# Design review: a minibinder for a Psychrobacter DUF11 protein

The target was a DUF11 domain-containing protein from Psychrobacter, possibly just one domain of it.

Target sequence: MKFYASTPAKLASKAAIASLMLAGSLSAQAMLPTPAPEMSNPSNAQNAAAMQQGQTNQAGKVTTKTVAALVSVDAQGQPGLKPIDANTRLKKGNVIEYHSYFTNSSQDRMRNMVVTMSIPEEVRLVGKPSPENVYASVDGQNFSHFPLRGRIDGQMQDVPLELYKHLRWNIEGLGKNETAVVKYRAVVR

Starting binder sequence: MFEKIKKKAEKEAKKYLEELSEEKGLSEEEIKKIKIFWPGIFVEYIQDDGETGTQEFLVFLKIL

Predicted structure:
Amino acid sequence: MKFYASTPAKLASKAAIASLMLAGSLSAQAMLPTPAPEMSNPSNAQNAAAMQQGQTNQAGKVTTKTVAALVSVDAQGQPGLKPIDANTRLKKGNVIEYHSYFTNSSQDRMRNMVVTMSIPEEVRLVGKPSPENVYASVDGQNFSHFPLRGRIDGQMQDVPLELYKHLRWNIEGLGKNETAVVKYRAVVR
Amino acid sequence: MFEKIKKKAEKEAKKYLEELSEEKGLSEEEIKKIKIFWPGIFVEYIQDDGETGTQEFLVFLKIL
């Protein structure tokens, strides 16, 4: 029997995506001359992480956690994020915001870290990813600055976001126990 | 390669659903309600001491 959820009681960090390194990652994210991850609020990550299940990780110097939230509008018309949990039903047209956290869990600073993410086939990209310094690809081989432009039907135009298959970020200067956050939204097909 | 990541994710997802079904006693009807999205994540890094590495991550969501 394989236990999906990380067992946090013993900090068995093999699946410890939700367990950021305890050493001071909260305040150090602004010490390097790199774009600070937006919305790297640990409170939000903790709430979303409690609802995420079914993530496998390769052991190594980088630990990751990806959480998803349903983009919703409350009764007053205010936009918000509802963590996806066991009671959340997704259907066509629902908008999901993905938050992926990457922590340097090694003893040495990462001078450069390139993160490439595949967009699931069951969704399509919408909006602008964050941070804004993002590259994208329709084929996984050719990456260009977001937004992609190309010749479609003989005309130069913006590539429809539904054709995007991959996003890539270059993260510079990620110190020991520091965490970077990337985000994008997608619509369920 | 992304094809390799996708095949790995599909295999791991089937394994995960099988284990979850056994652990929770889920019926086939309940399993069919679970939607799993397979974003693959590939990381490449260079550390200050010049050491390099790569890591692959499989991410999927369980939705009941």

All structures and binding effects here are model predictions, and experiments might show something different.

## 1. K24Q

K24Q ranked better than the starting design and became the template. Neither side chain at this helix position held a steady target contact, so the benefit had no clear local cause. The pose shifted, and the backbone of binder Pro39 gained a hydrogen bond to target Ser118.

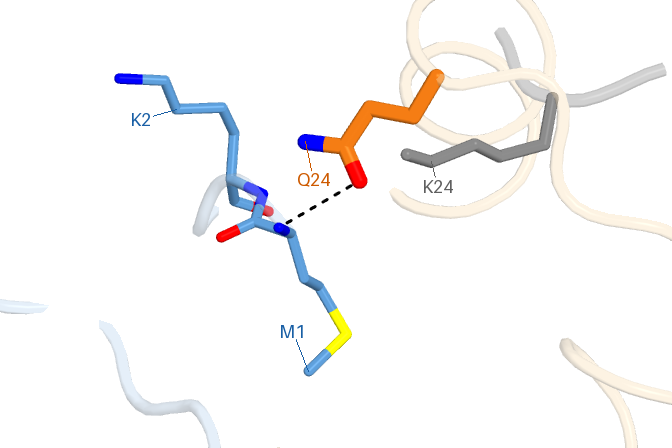
K24Q near target Met1 and Lys2, with the old side chain gray, the new one orange and target residues blue. These views use one predicted model apiece and draw its polar contacts as dashes; only those that persist from model to model count as bonds in the text.

## 2. F37Y/E51K/F60Y

Predicted affinity decreased with F37Y/E51K/F60Y, and the template stayed. On the binder's first strand, Tyr37 kept contact with target Pro120 but lost Ser118. On the second, Tyr60 behaved like phenylalanine against target Gly54, while Lys51 gave up the salt bridge to target Lys61. That charge reversal was a plausible cause, though it was not tested alone.

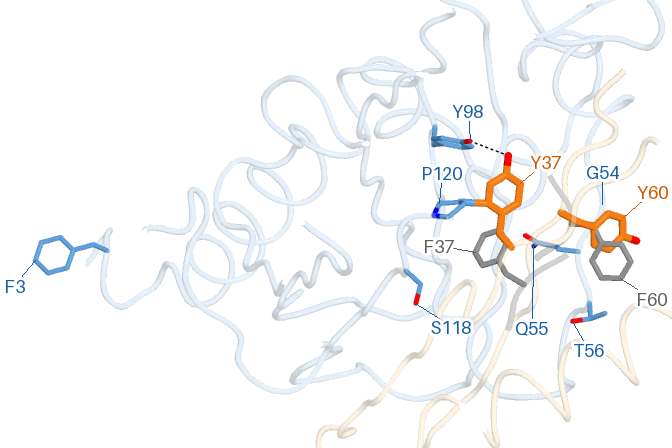
F60Y and F37Y with target Gly54, Ser118 and Pro120.

## 3. F2W/L20Q/I41M

F2W/L20Q/I41M was inferior by the score and was dropped. Trp2, in the binder's opening loop, gained contacts with target Ser118, Gly140 and His166. Helix position 20 had no steady partner before or after, and Met41 lay against target Phe102 and Met117 as isoleucine had. A flexible methionine may have supported the strand less well, but the three effects could not be separated.

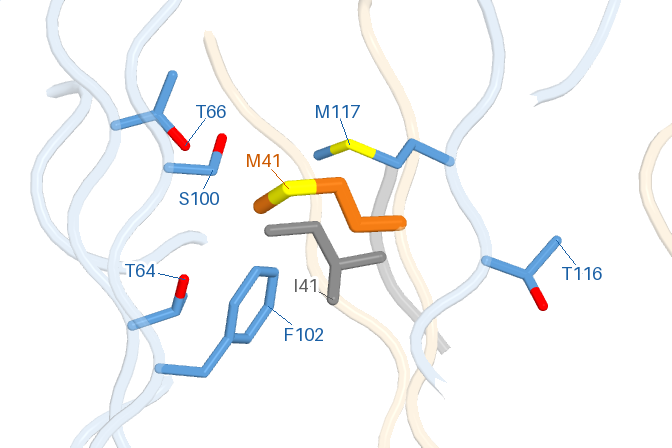
I41M beside target Phe102 and Met117.

## 4. T54I

T54I ranked lower and was not kept. The second-strand threonine had no steady target contact, and isoleucine only grazed target Met21 and Gln58, so the added hydrophobicity found little to cover. The shifted pose lost the bond from binder Pro39 to target Ser118, but the contacts gave no firm explanation.

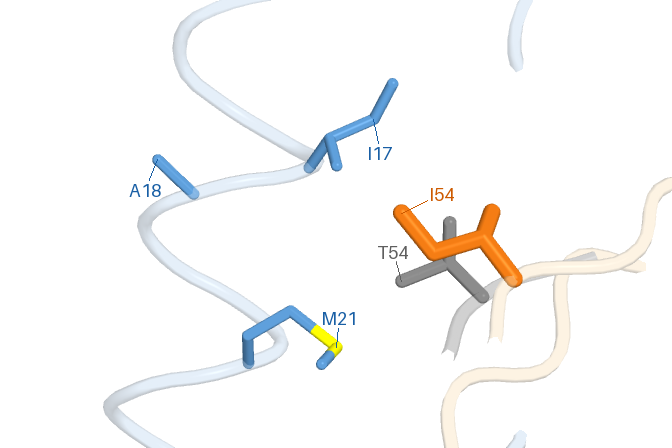
T54I near target Ile17, Ala18 and Met21.

## 5. I5L/D49E/Q55M

I5L/D49E/Q55M was predicted to be damaging, leaving the template unchanged. Binder position 5 stayed clear of the target, and Glu49 added loop contacts with target Asp108 while still facing it with a like charge. Met55 nestled against target Gly60 through Val62 but could not reproduce glutamine's hydrogen bonds to that backbone, which may have contributed.

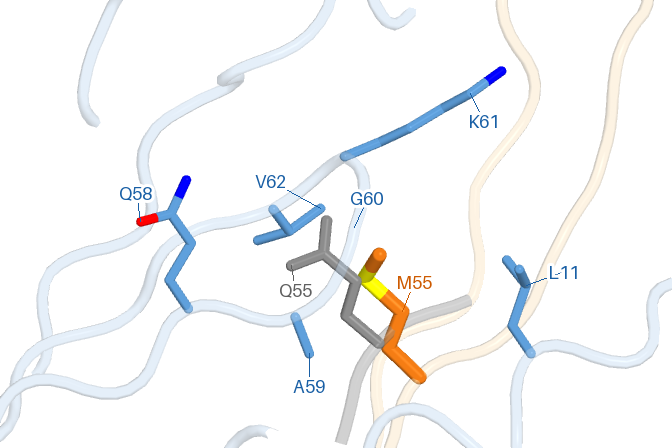
Q55M against target Gly60, Lys61 and Val62.

## 6. Q47D

Q47D ranked worse and was rejected. At the end of the binder's first strand, Gln47 had hydrogen-bonded to target Lys61, Ser106 and the Asp108 backbone. Aspartate formed a salt bridge with Lys61, but lost the other two bonds and brought negative charge close to Asp108. This site of mixed charges appeared to suit a longer, neutral amide.

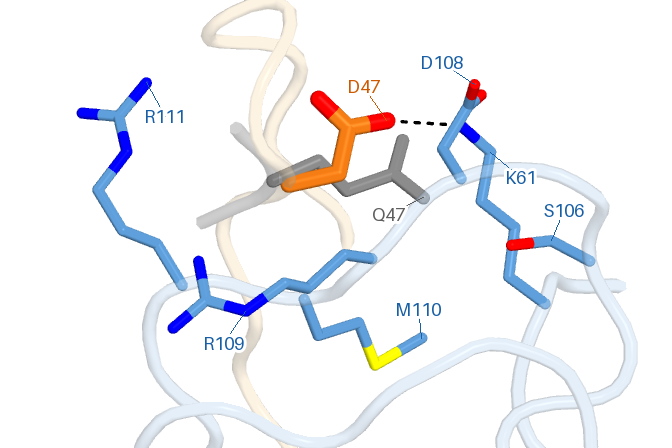
Q47D among target Lys61, Ser106 and Asp108.

## 7. E12K/P39T/F42R

Predicted affinity increased with E12K/P39T/F42R, which became the template. Helix residue 12 exchanged contact with target Pro8 for a faint touch on Met51. Arg42 lost phenylalanine's contact with target Ile17 but preserved backbone pairing with Thr116. Thr39 hydrogen-bonded to both the side chain and backbone of target Ser118 and rested against Pro120. Threonine offers hydrogen-bond donors that proline lacks and suits a strand, although no variant isolated its contribution.

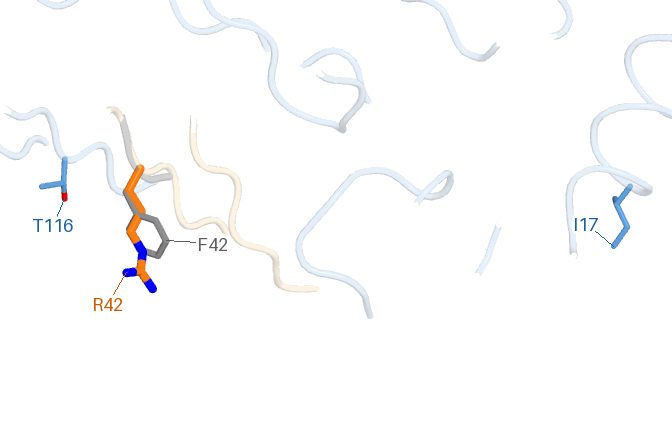
F42R with target Ile17 and Thr116.

## 8. I46K

I46K was predicted to be tolerated, with no gain, so Ile46 stayed. Lysine maintained the first strand's backbone bonds to target Arg111 and Asn112, while losing the packing against them and placing a like charge near Arg111. Backbone pairing therefore seemed to matter more here than the side chain.

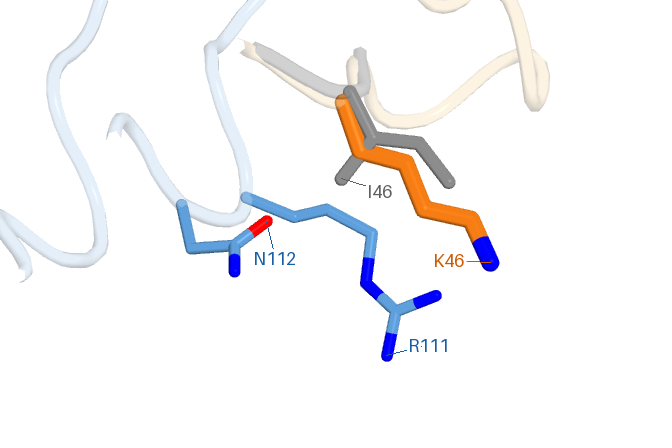
I46K next to target Arg111 and Asn112.

## 9. T39L/G40S/E44V

T39L/G40S/E44V ranked below the template and was discarded. Along the binder's first strand, Leu39 traded its hydrogen bonds with target Ser118 for packing against Tyr98 and Met117. Ser40 added a bond to Ser118, and Val44 kept backbone pairing with target Val114. Losing the threonine's polar contacts may have hurt, but either companion mutation could also have been responsible.

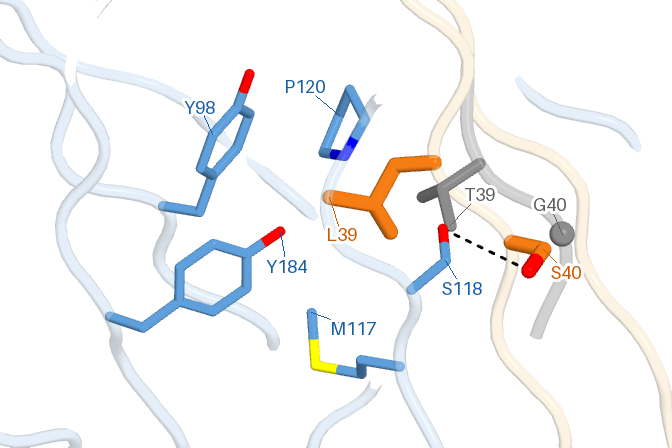
T39L and G40S near target Tyr98, Met117, Ser118 and Pro120, with the old binder overlaid on the new pose.

## 10. E44T/Y45F/E56Y

By the score, E44T/Y45F/E56Y was inferior, and the template held. Thr44 still paired with target Val114, and Phe45 covered target Lys61, Val62, Met110 and Met113 just as tyrosine had. Second-strand residue 56 swapped a marginal contact with target Gln58 for one with Met21. These nearly unchanged contacts did not account for the decline.

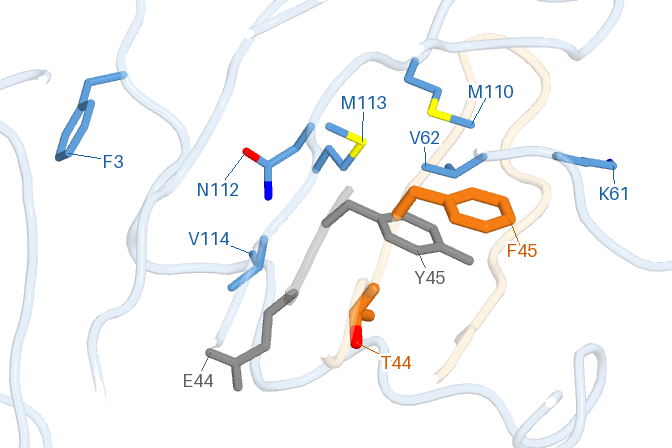
Y45F and E44T with target Lys61, Val62, Met110, Met113 and Val114.

## 11. K62V

K62V was predicted to be advantageous and was carried forward. Near the end of the binder's second strand, lysine had only brushed target Ala86, whereas valine formed backbone hydrogen bonds with target Gln52. Its beta-branched side chain favors an extended conformation, which probably helped lengthen the strand pairing. In the new pose, binder Ile5 and Ala9 also met target Thr56.

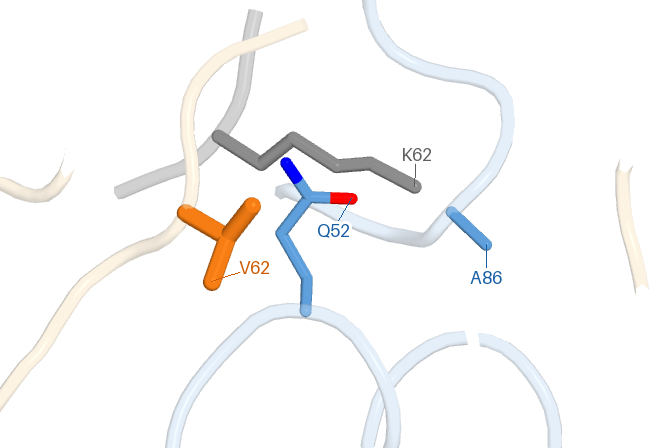
K62V with target Gln52 and Ala86.

## 12. K8R/Q55E/F57E

K8R/Q55E/F57E ranked level with the template and was not adopted. In the binder helix, Arg8 lost lysine's contact with target Thr56. Glu55 retained bonds to the backbone of target Lys61 and Val62, but not Gln58. Glu57 replaced aromatic packing against target Asn57 and Thr64 with a hydrogen bond to Thr64 and contact with Thr56. Polar gains may have offset the losses.

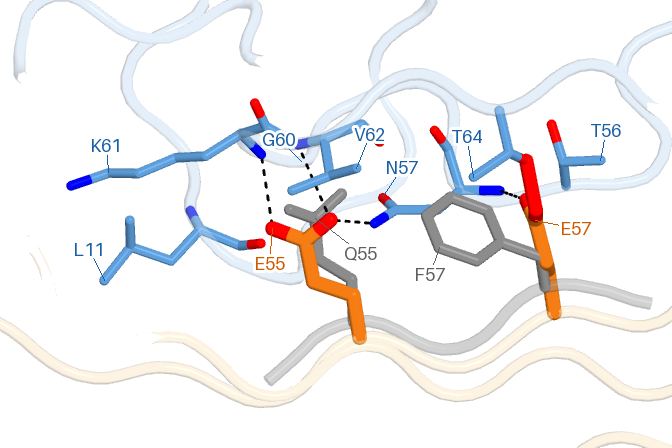
Q55E and F57E with target Thr56, Lys61, Val62 and Thr64.

## 13. K8T/Y16E/L61T

Predicted affinity decreased sharply with K8T/Y16E/L61T, which was abandoned. In the binder helix, Thr8 lost target Thr56, and Glu16 left target Met51 and Gln53 for Leu20. On the second strand, Leu61 had sat against target Gln52, Gln53, Ala68 and Ile84, but the smaller threonine made only glancing contacts. Removing two large, nonpolar surfaces from this region was a likely cause, though individual shares remained unknown.

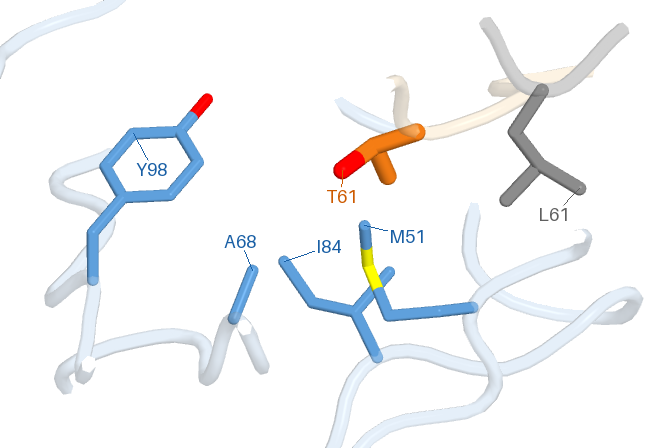
L61T near target Met51, Ala68, Ile84 and Tyr98, with the old binder overlaid on the new pose.

## 14. F2W

F2W alone left predicted affinity essentially unchanged, and Phe2 stayed. Tryptophan reached target Ser118 where phenylalanine had no steady partner, while binder Trp38 lost target Leu11. This pointed toward L20Q or I41M in variant 3's decline, although the templates differed.

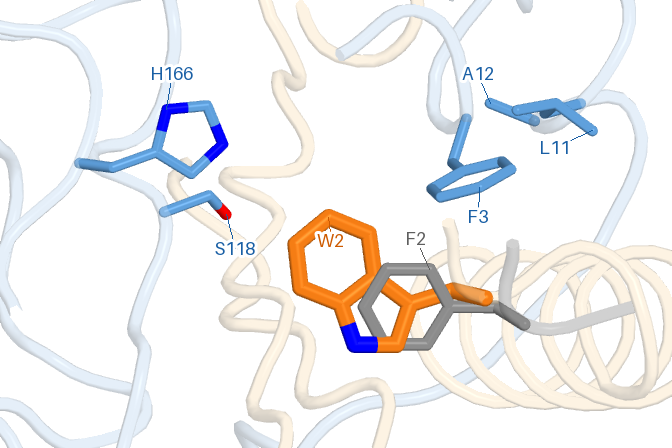
F2W near target Leu11, Ser118 and His166.

## 15. Q55E

Q55E alone ranked about the same as the template and was not retained. Glutamate again lost the bond to target Gln58 but held those to the backbone of target Lys61 and Val62. Together with the methionine variant, this suggested that accepting hydrogen bonds mattered more here than charge.

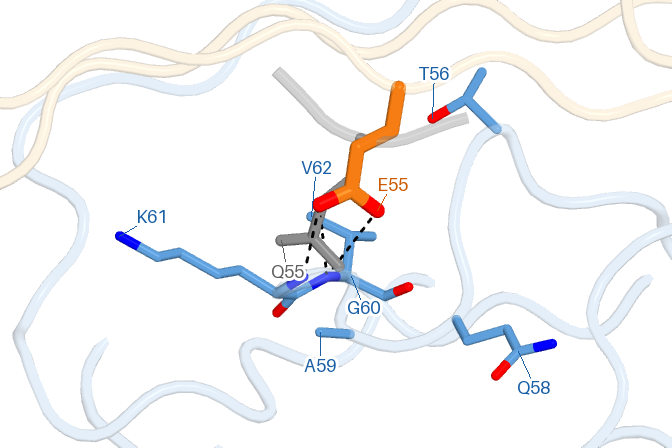
Q55E beside target Gln58, Gly60, Lys61 and Val62.

## What the predictions favored

The best design was variant 11, carrying E12K/K24Q/P39T/F42R/K62V. It ranked far better than the start, with a confidently predicted interface.

Final binder sequence: MFEKIKKKAEKKAKKYLEELSEEQGLSEEEIKKIKIFWTGIRVEYIQDDGETGTQEFLVFLVIL

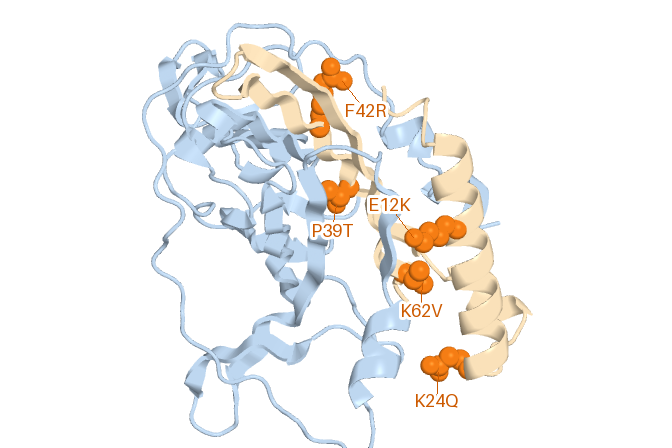
The final complex, with the target pale blue, the binder pale orange and side chains that differ from the start as orange spheres.

The predictions favored two binder strands pairing with the target backbone: residues 40–48 along target Arg109–Ser118, and residues 56–62 along target Gln52–Gln58, extended by a strand-forming valine at 62. Binder Ile41, Val43 and Tyr45 supplied hydrophobic cover for target Val62, Phe102, Met110, Met113 and Met117. Bulky side chains at binder 16 and 61 appeared useful around target Met51, Gln53 and Ile84.

Among the binder's polar positions, the preferred choices were a neutral amide at 47, a hydrogen-bond acceptor at 55, and acids at 48 and 51 facing target Arg109 and Lys61, respectively. Gln24 helped and eventually bonded to target Ala86 and Arg89. Thr39 arrived in a favorable combination but had no steady contact in the final pose.

Single mutations argued against aspartate at binder 47 and isoleucine at 54. Combined mutations cautioned, less certainly, against lysine at 51, methionine at 55, and smaller polar residues at 16 and 61.